The target is a DUF2190 family protein from Deinococcus.

Target sequence: MSTIKPTGSHAGPSARDLTPYQWRAAKLTGSASSNDSAEVENDQEIDVAGAGDTVIGIIFYPGDRKGARTTLHTQGRLKIKGGEALKAGDKLKAGADGVGMKAAAGEKAFGIVLEAGPVGAIVPFEFDHSTA

Starting minibinder sequence: MSYDELEQRLDQLMDAMDQLMIAMEAAGGASPETQARMESILQQMRETAKLMYEQDPDSAEMVQMAEIYRRRYRRLLQ

Structure prediction before any mutation:
């Protein structure tokens, strides 16, 4: 199955130009886009996740500059660009530039691969936090 | 077409386009026949997103998504 069925989303300000990073794992940076608003504490900037980062979702609509809106998918059947060959059942962690990598036993994972793909392929997965 | 059917179609068009652009980048190009196919997909994406927007203005992002894909394709053609 090559289509997505997202069941959750989050829109927020981009940390930078994110247009190269559709289908990549994303994180919240801990920085707000504005210093002056009390509600801004919940408007954390979105950036590409890397190795070791907590993944909150997948970049679907990439903002094209700092502060521009980026939309993440945060639940459901999603897609991610693989940083290595992946197989159905592999647990996912983030790698460099937000690619999906196979989580080793005992590592925190954000999803489970649904269909195999070679390195660089965009593969379907189920978003589900777990320990591999 | 219902909104759900349009959404599924746009997702299928994006998936097809993603696979073709990955292959084109890896090969350093694409045949004229494949380029014509990609351009047809881009036009169908634009049309599908327009119909989604007409049914629900909250779909403005889908109209912009179709243009993002067109810009990516043009960049690969350089």
């Amino acid at each position: 199955m090559s289509t997505i069925k997202p069941t959750g989303s989050h829109a927020g300000p981009s940390a930078r130009d994110l247009t190269p990073y559709q289908w990549r794992a994303a994180k919240l940076t801990g920085s707000a886009s504005s210093n002056d608003s009390a509600e801004v504490e919940n408007d954390q900037e979105i950036d590409v996740a890397g190795a070791g980062d907590t993944v909150i979702g997948i970049i679907f609509y990439p903002g094209d500059r700092k502060g521009a809106r980026t939309t993440l998918h945060t639940q459901g059947r999603l897609k991610i660009k693989g940083g290595e060959a992946l197989k159905a059942g592999d647990k996912l962690k983030a790698g460099a530039d937000g690619v999906g990598m196979k989580a080793a036993a005992g590592e925190k994972a954000f999803g489970i691969v649904l269909e195999a793909g070679p390195v660089g392929a965009i593969v379907p997965f189920e978003f589900d936090h777990s320990t591999a | 077409m219902s909104y759900d059917e349009l959404e599924q179609r746009l997702d299928q068009l994006m998936d097809a386009m993603d696979q073709l652009m990955i292959a084109m980048e890896a090969a350093g190009g694409a045949s004229p026949e494949t380029q014509a196919r990609m351009e047809s997909i881009l036009q169908q994406m634009r049309e599908t997103a327009k119909l989604m927007y007409e049914q629900d203005p909250d779909s403005a992002e889908m109209v912009q998504m179709a243009e993002i894909y067109r810009r990516r394709y043009r960049r690969l053609l350089q």

None of these binders has been made or assayed, so every structure and every effect on binding described here is a prediction.

## Variant 1: Met65

The substitution p.Met65Ile, in the binder's third helix, ranks far worse than the starting design, our initial baseline. Isoleucine still lies against target Phe60 and Tyr61, as methionine does. Elsewhere, binder Met14 loses target Phe60, while binder Tyr69 and Arg75 gain hydrogen bonds to target Trp23 and Thr19. The contacts hardly explain so large a drop, though a flexible methionine may fit these rings better than a β-branched side chain.

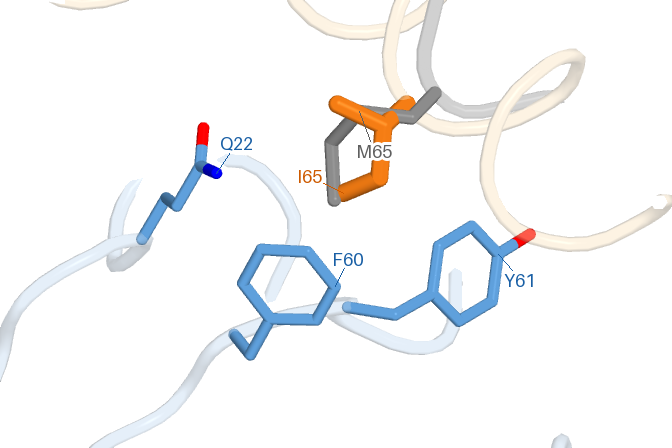
Close-up of p.Met65Ile with target Gln22, Phe60 and Tyr61, showing the old side chain in gray, the new one in orange and target residues in blue. These views use one predicted model apiece and draw its polar contacts as dashes; the text goes by what most predictions agree on, which may be fewer bonds.

## Variant 2: Glu61

On the same helix, p.Glu61Ile is computed to be strongly unfavorable. The glutamate rests against target Tyr61 and Arg69, forms a salt bridge with that arginine and hydrogen-bonds to target Thr71. Isoleucine touches Tyr61 and Thr71 but can make neither polar interaction, which suggests that this site needs the carboxylate as well as something to fill the space.

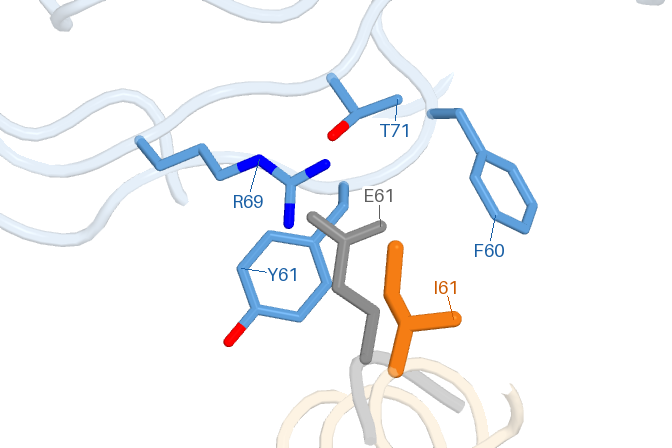
Close-up of p.Glu61Ile with target Phe60, Tyr61, Arg69 and Thr71.

## Variant 3: Tyr69

With p.Tyr69Ile, also in helix 3, the design is a much poorer predicted binder. The tyrosine leans on target Gln22 and hydrogen-bonds to it. The variant cannot be placed reliably on the target, so there are no new contacts to read. Presumably the ring's reach, its hydroxyl or both are needed.

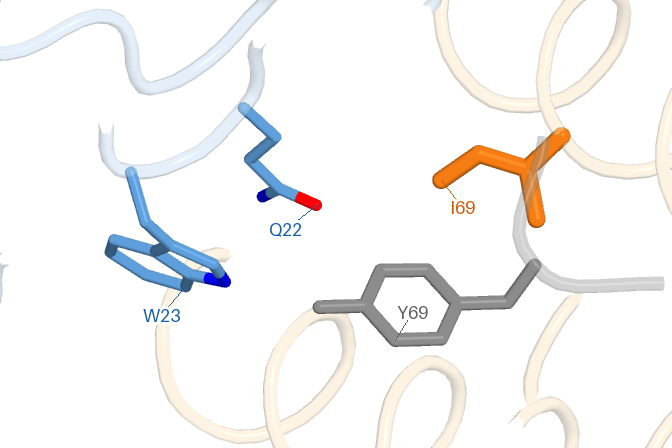
Close-up of p.Tyr69Ile with target Gln22 and Trp23.

## Variant 4: Ile22

In the binder's first helix, p.Ile22Met is predicted to weaken binding. Isoleucine sits against target Ile122, whereas methionine meets target Gly120 instead. A flexible chain beside a glycine may be poor compensation for the contact between two branched hydrophobic residues. The baseline keeps Ile22.

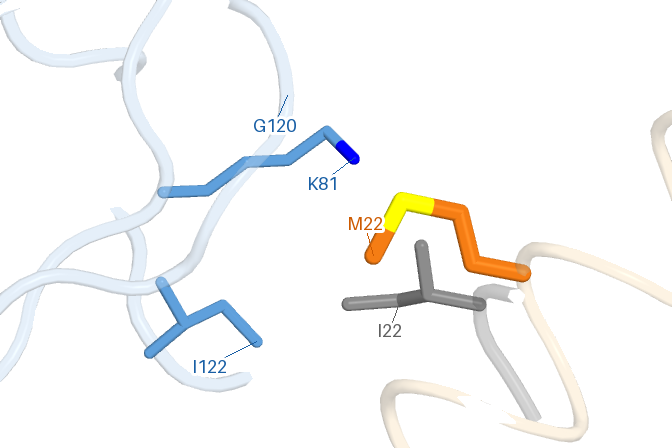
Close-up of p.Ile22Met with target Lys81, Gly120 and Ile122.

## Variant 5: Asp18

One helical turn back, p.Asp18Phe is expected to hurt severely. The aspartate hydrogen-bonds to target Trp23, presumably through the indole NH, and nestles against target Ile122. With phenylalanine, no dependable binding mode emerges. Those hydrophobic neighbors might seem to invite a ring, but it cannot replace the hydrogen bond and may be too bulky.

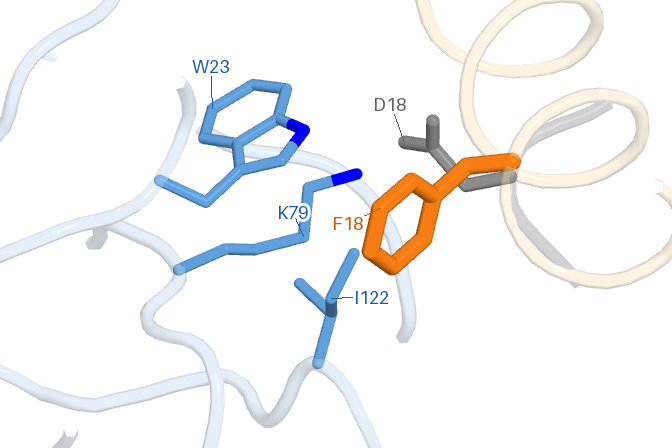
Close-up of p.Asp18Phe, laid onto the earlier design's pose, with target Trp23, Lys79 and Ile122.

## Variant 6: Met38

The substitution p.Met38Ile, in helix 2, ranks better and becomes the baseline. Neither side chain makes a lasting contact with the target, so the effect is probably indirect, perhaps through the way the binder's helices settle together. Along helix 3, Tyr69 switches its hydrogen bond from target Gln22 to Trp23, Arg71 comes to rest on target Thr19, and Arg75 hydrogen-bonds to that threonine. The Tyr69 and Arg75 bonds also appear in variant 1, so they alone do not guarantee an improvement.

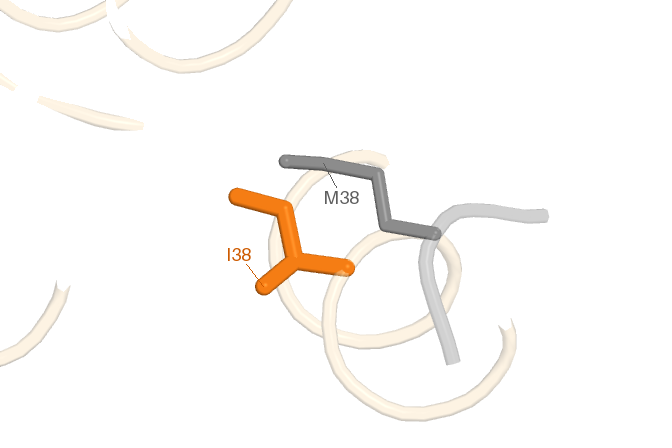
Close-up of p.Met38Ile, with no target residue near enough to be drawn.

## Variant 7: Arg75

Near the end of helix 3, p.Arg75Gln leaves the ranking essentially unchanged. Arginine hydrogen-bonds to target Thr19 and lies against Pro20, while glutamine only grazes those residues and target Asp17. The salt bridge from binder Asp15 to target Lys79 also drops out. Arginine's hold on this loop seems dispensable, but with nothing gained the baseline retains it.

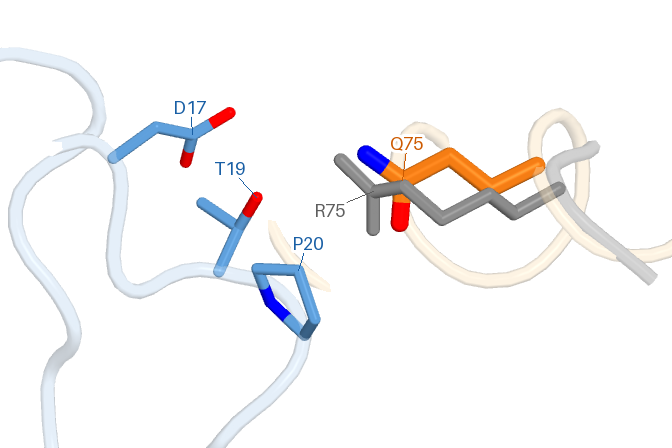
Close-up of p.Arg75Gln with target Asp17, Thr19 and Pro20.

## Variant 8: Ile68

Midway along helix 3, p.Ile68Thr gives a poorer predicted binder. Isoleucine covers target Tyr61 and Pro62, but the smaller, more polar threonine merely brushes Tyr61. Binder Tyr69 returns its hydrogen bond from target Trp23 to Gln22, and binder Arg71 and Arg72 lose their packing against target Thr19 and Gln22, although binder Glu61 gains some against target Thr71. The tyrosine and proline rings appear to need a larger nonpolar partner.

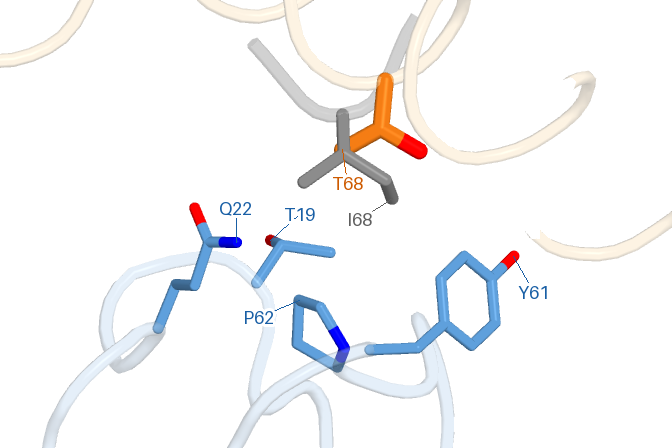
Close-up of p.Ile68Thr with target Thr19, Gln22, Tyr61 and Pro62.

## Variant 9: Gln12

Back in helix 1, p.Gln12Phe is predicted to weaken binding greatly. Glutamine only skims target Ser2, and phenylalanine finds no consistent partner. Farther off, binder Met14 and Tyr69 lose their interactions with target Trp23, the tyrosine bonding to target Gln22 instead, and binder Arg71 leaves target Thr19. The local contacts do not explain the penalty, though those distant shifts suggest that the binder seats differently.

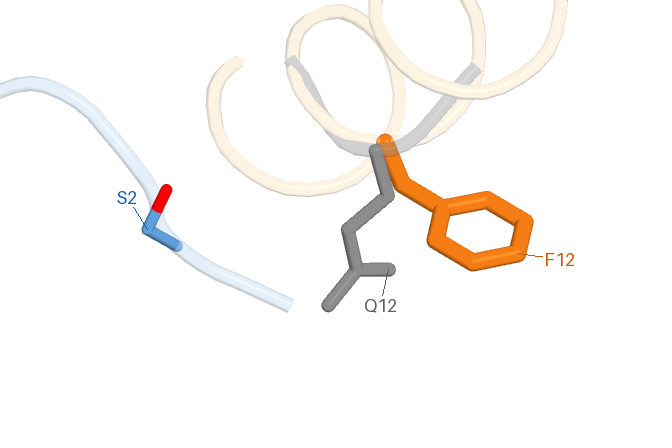
Close-up of p.Gln12Phe with target Ser2.

## Variant 10: Met65

On the Ile38 baseline, p.Met65Ile is computed to be highly unfavorable. Both side chains contact target Phe60, but the variant loses the packing of binder Met14 against target Trp23 and of binder Arg72 against target Gln22, along with the bridge from binder Asp15 to target Lys79. Branching close to the helix backbone may disturb the fit well beyond this position.

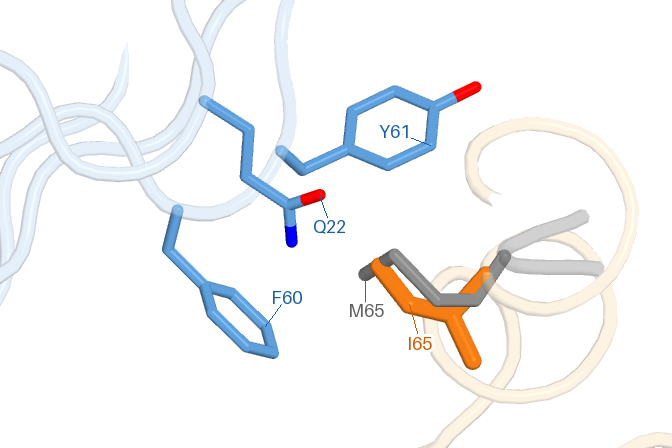
Close-up of p.Met65Ile with target Gln22, Phe60 and Tyr61.

## Variant 11: Asp11

The helix 1 substitution p.Asp11Trp ranks worse than the baseline. Here the aspartate makes only glancing contact with target Ser2, Thr3, Ile4 and Lys79, while tryptophan presses against target Ile4, Trp23 and Phe60. That added hydrophobic contact looks attractive and does not account for the result. The indole may crowd the site, or the charge near Lys79 may be missed.

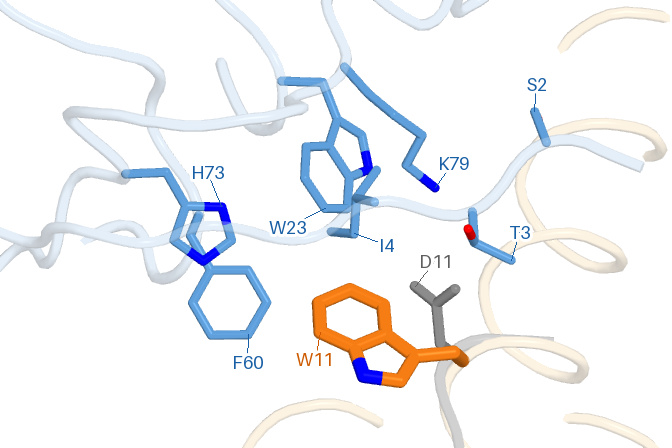
Close-up of p.Asp11Trp with target Ser2, Thr3, Ile4, Trp23, Phe60, His73 and Lys79.

## Variant 12: Asp18

Introducing p.Asp18Met makes the design a far poorer predicted binder. In place of the aspartate's hydrogen bond to target Trp23 and its contact with Ile122, the model offers no trustworthy arrangement of the complex. Methionine is slimmer and more adaptable than phenylalanine, so the trouble at this position is unlikely to be just a rigid ring.

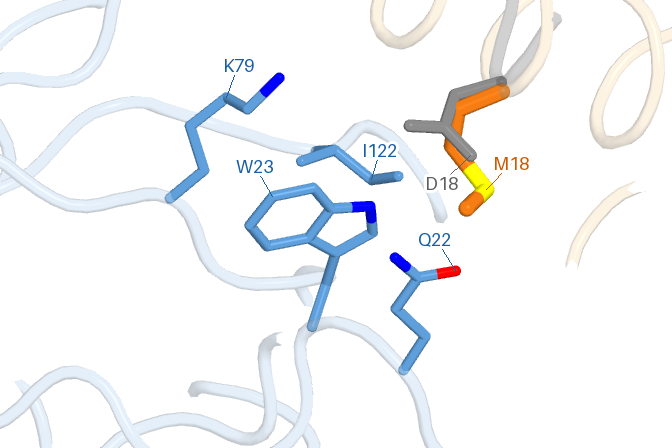
Close-up of p.Asp18Met, laid onto the earlier design's pose, with target Gln22, Trp23, Lys79 and Ile122.

## Variant 13: Asp15

The substitution p.Asp15Leu, in helix 1, is expected to hurt a great deal. Aspartate forms a salt bridge with target Lys79, and with leucine the binder's placement becomes uncertain. Variant 7 loses that bridge at no evident cost while keeping the aspartate, so the damage may come from removing the charge or putting a hydrophobic group beside the lysine, more than from breaking one ion pair.

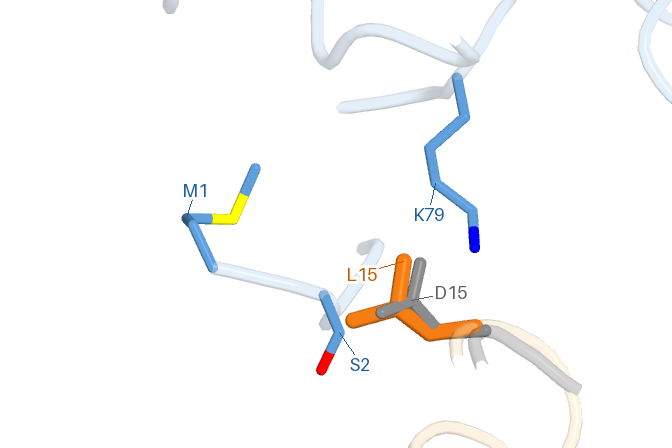
Close-up of p.Asp15Leu, laid onto the earlier design's pose, with target Met1, Ser2 and Lys79.

## Variant 14: Asp18

With p.Asp18Asn, the design ranks far below the baseline. Asparagine nearly matches aspartate in shape and could in principle keep both the hydrogen bond to target Trp23 and the contact with Ile122, yet the variant has no well-defined position on the target. Taken with phenylalanine and methionine, this points to the negative charge itself, which makes a stronger hydrogen-bond acceptor and may also complement nearby target Lys79.

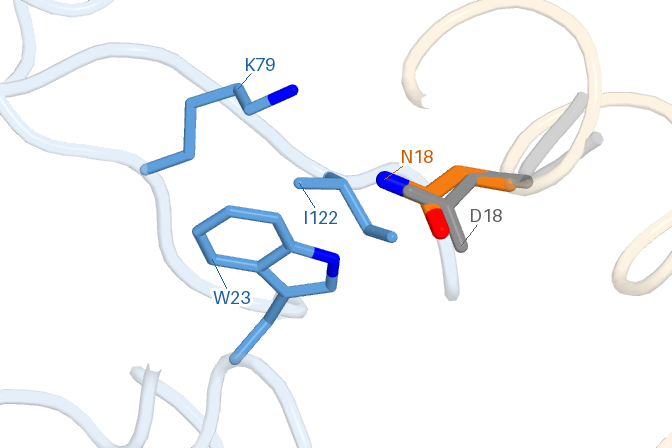
Close-up of p.Asp18Asn, laid onto the earlier design's pose, with target Trp23, Lys79 and Ile122.

## Variant 15: Gln8

Early in helix 1, p.Gln8Leu is computed to be about neutral. Glutamine and leucine both make only light contact with target Thr3. This position seems too peripheral for the change in polarity to matter, and the baseline keeps Gln8.

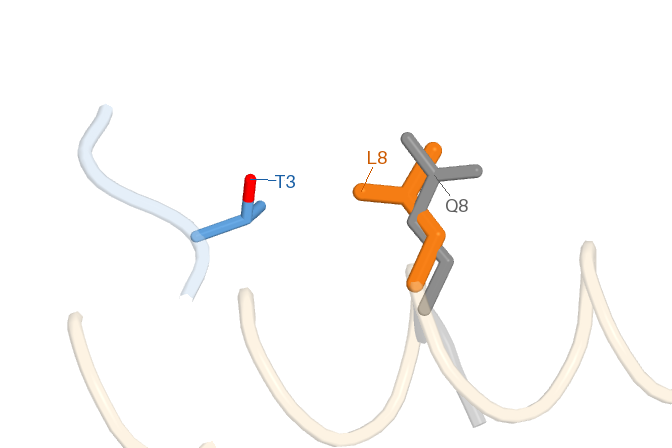
Close-up of p.Gln8Leu with target Thr3.

## Variant 16: Ile22

The substitution p.Ile22Leu is predicted to strengthen binding and joins Ile38 in the baseline. Leucine gives up isoleucine's contact with target Ile122 and lies across the adjacent loop residues Gly120 and Ala121. Methionine also reaches Gly120 but not Ala121, so the benefit plausibly comes from leucine's forked tip fitting this shallow surface. Leucine also generally suits a helix better than isoleucine does.

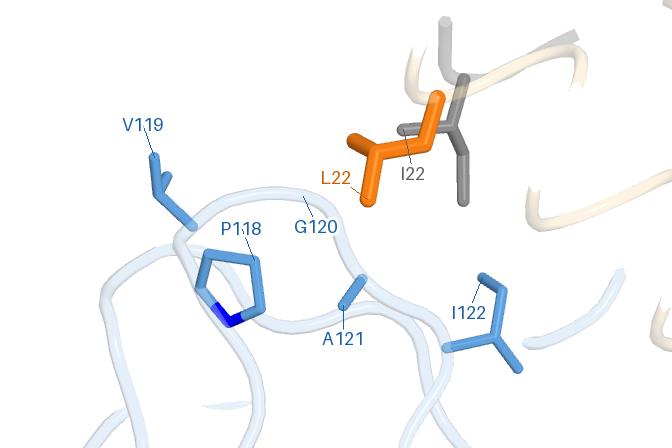
Close-up of p.Ile22Leu with target Pro118, Val119, Gly120, Ala121 and Ile122.

## Variant 17: Leu10

In helix 1, p.Leu10Phe is computed to be unfavorable. Neither residue engages the target in a sustained way. Binder Met14 gains contact with target Phe60, and binder Met65 with target Gln22 and Tyr61. However, the salt bridges from binder Asp15 and Glu25 to target Lys79 and Lys81 disappear, as does the contact of binder Arg75 with target Pro20. The larger ring may shift the helices enough to misalign those charged pairs.

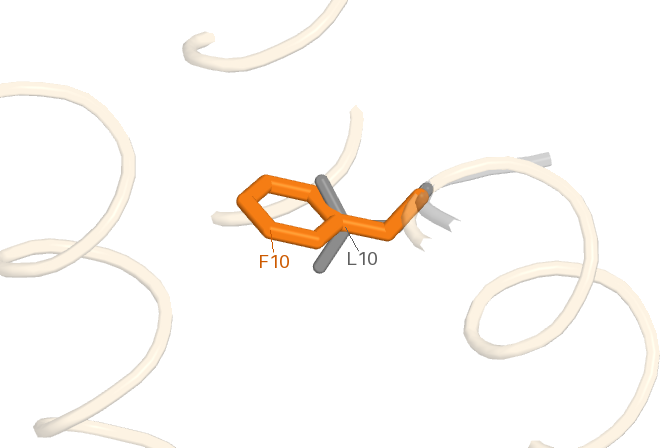
Close-up of p.Leu10Phe, with no target residue near enough to be drawn.

## Variant 18: Met65

On the baseline carrying Leu22 and Ile38, p.Met65Ile ranks worse. Isoleucine keeps methionine's contact with target Phe60 and adds Tyr61, but binder Met14 loses target Trp23. In every background tried, this substitution costs Met14 an aromatic partner, which suggests that methionine at 65 helps helices 1 and 3 sit on the target together.

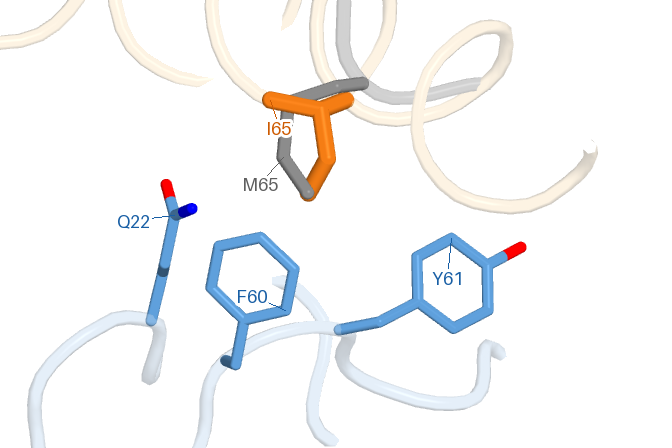
Close-up of p.Met65Ile with target Gln22, Phe60 and Tyr61.

## What the target wants

The best design overall carries p.Ile22Leu and p.Met38Ile. It ranks better than the start, and its interface is predicted with confidence.

Final sequence: MSYDELEQRLDQLMDAMDQLMLAMEAAGGASPETQARIESILQQMRETAKLMYEQDPDSAEMVQMAEIYRRRYRRLLQ

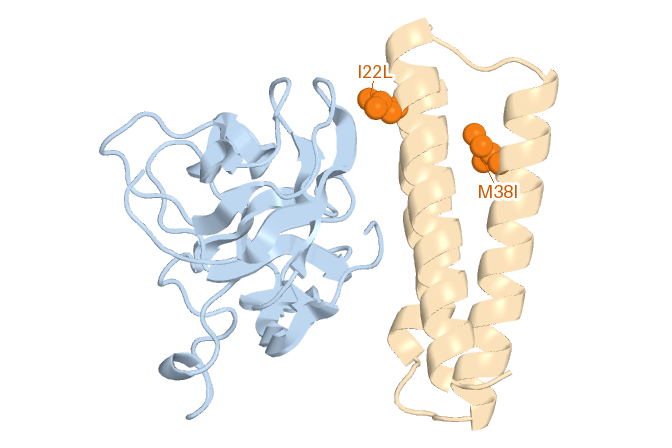
The whole final complex, with the target in pale blue, the binder in pale orange and the side chains that differ from the start as orange spheres.

The predictions favor a binder that covers the target's aromatic residues with well-fitted nonpolar side chains and surrounds them with specific polar partners. On helix 1, that means aspartate at 18 for target Trp23, aspartate at 15 for Lys79 and leucine at 22 for Gly120 and Ala121. On helix 3, it means glutamate at 61 for target Arg69 and Thr71, flexible methionine at 65 for Phe60, hydrophobic bulk at 68 for Tyr61 and Pro62, and tyrosine at 69 for Gln22 and Trp23. Away from the interface, isoleucine is preferred to methionine at 38.

Binder Met14, Glu25, Met62, Gln64, Arg71 and Arg72 also contact the target, but none is substituted, so their preferences remain open. Positions 8 and 75 tolerate the changes tried.

The predictions argue against removing the acids at binder positions 15, 18 and 61, even for a matching amide at 18. They also disfavor isoleucine at 65 or 69, threonine at 68, methionine at 22 and large aromatics at 10, 11 or 12. On this target, extra hydrophobic contact is not by itself expected to improve binding.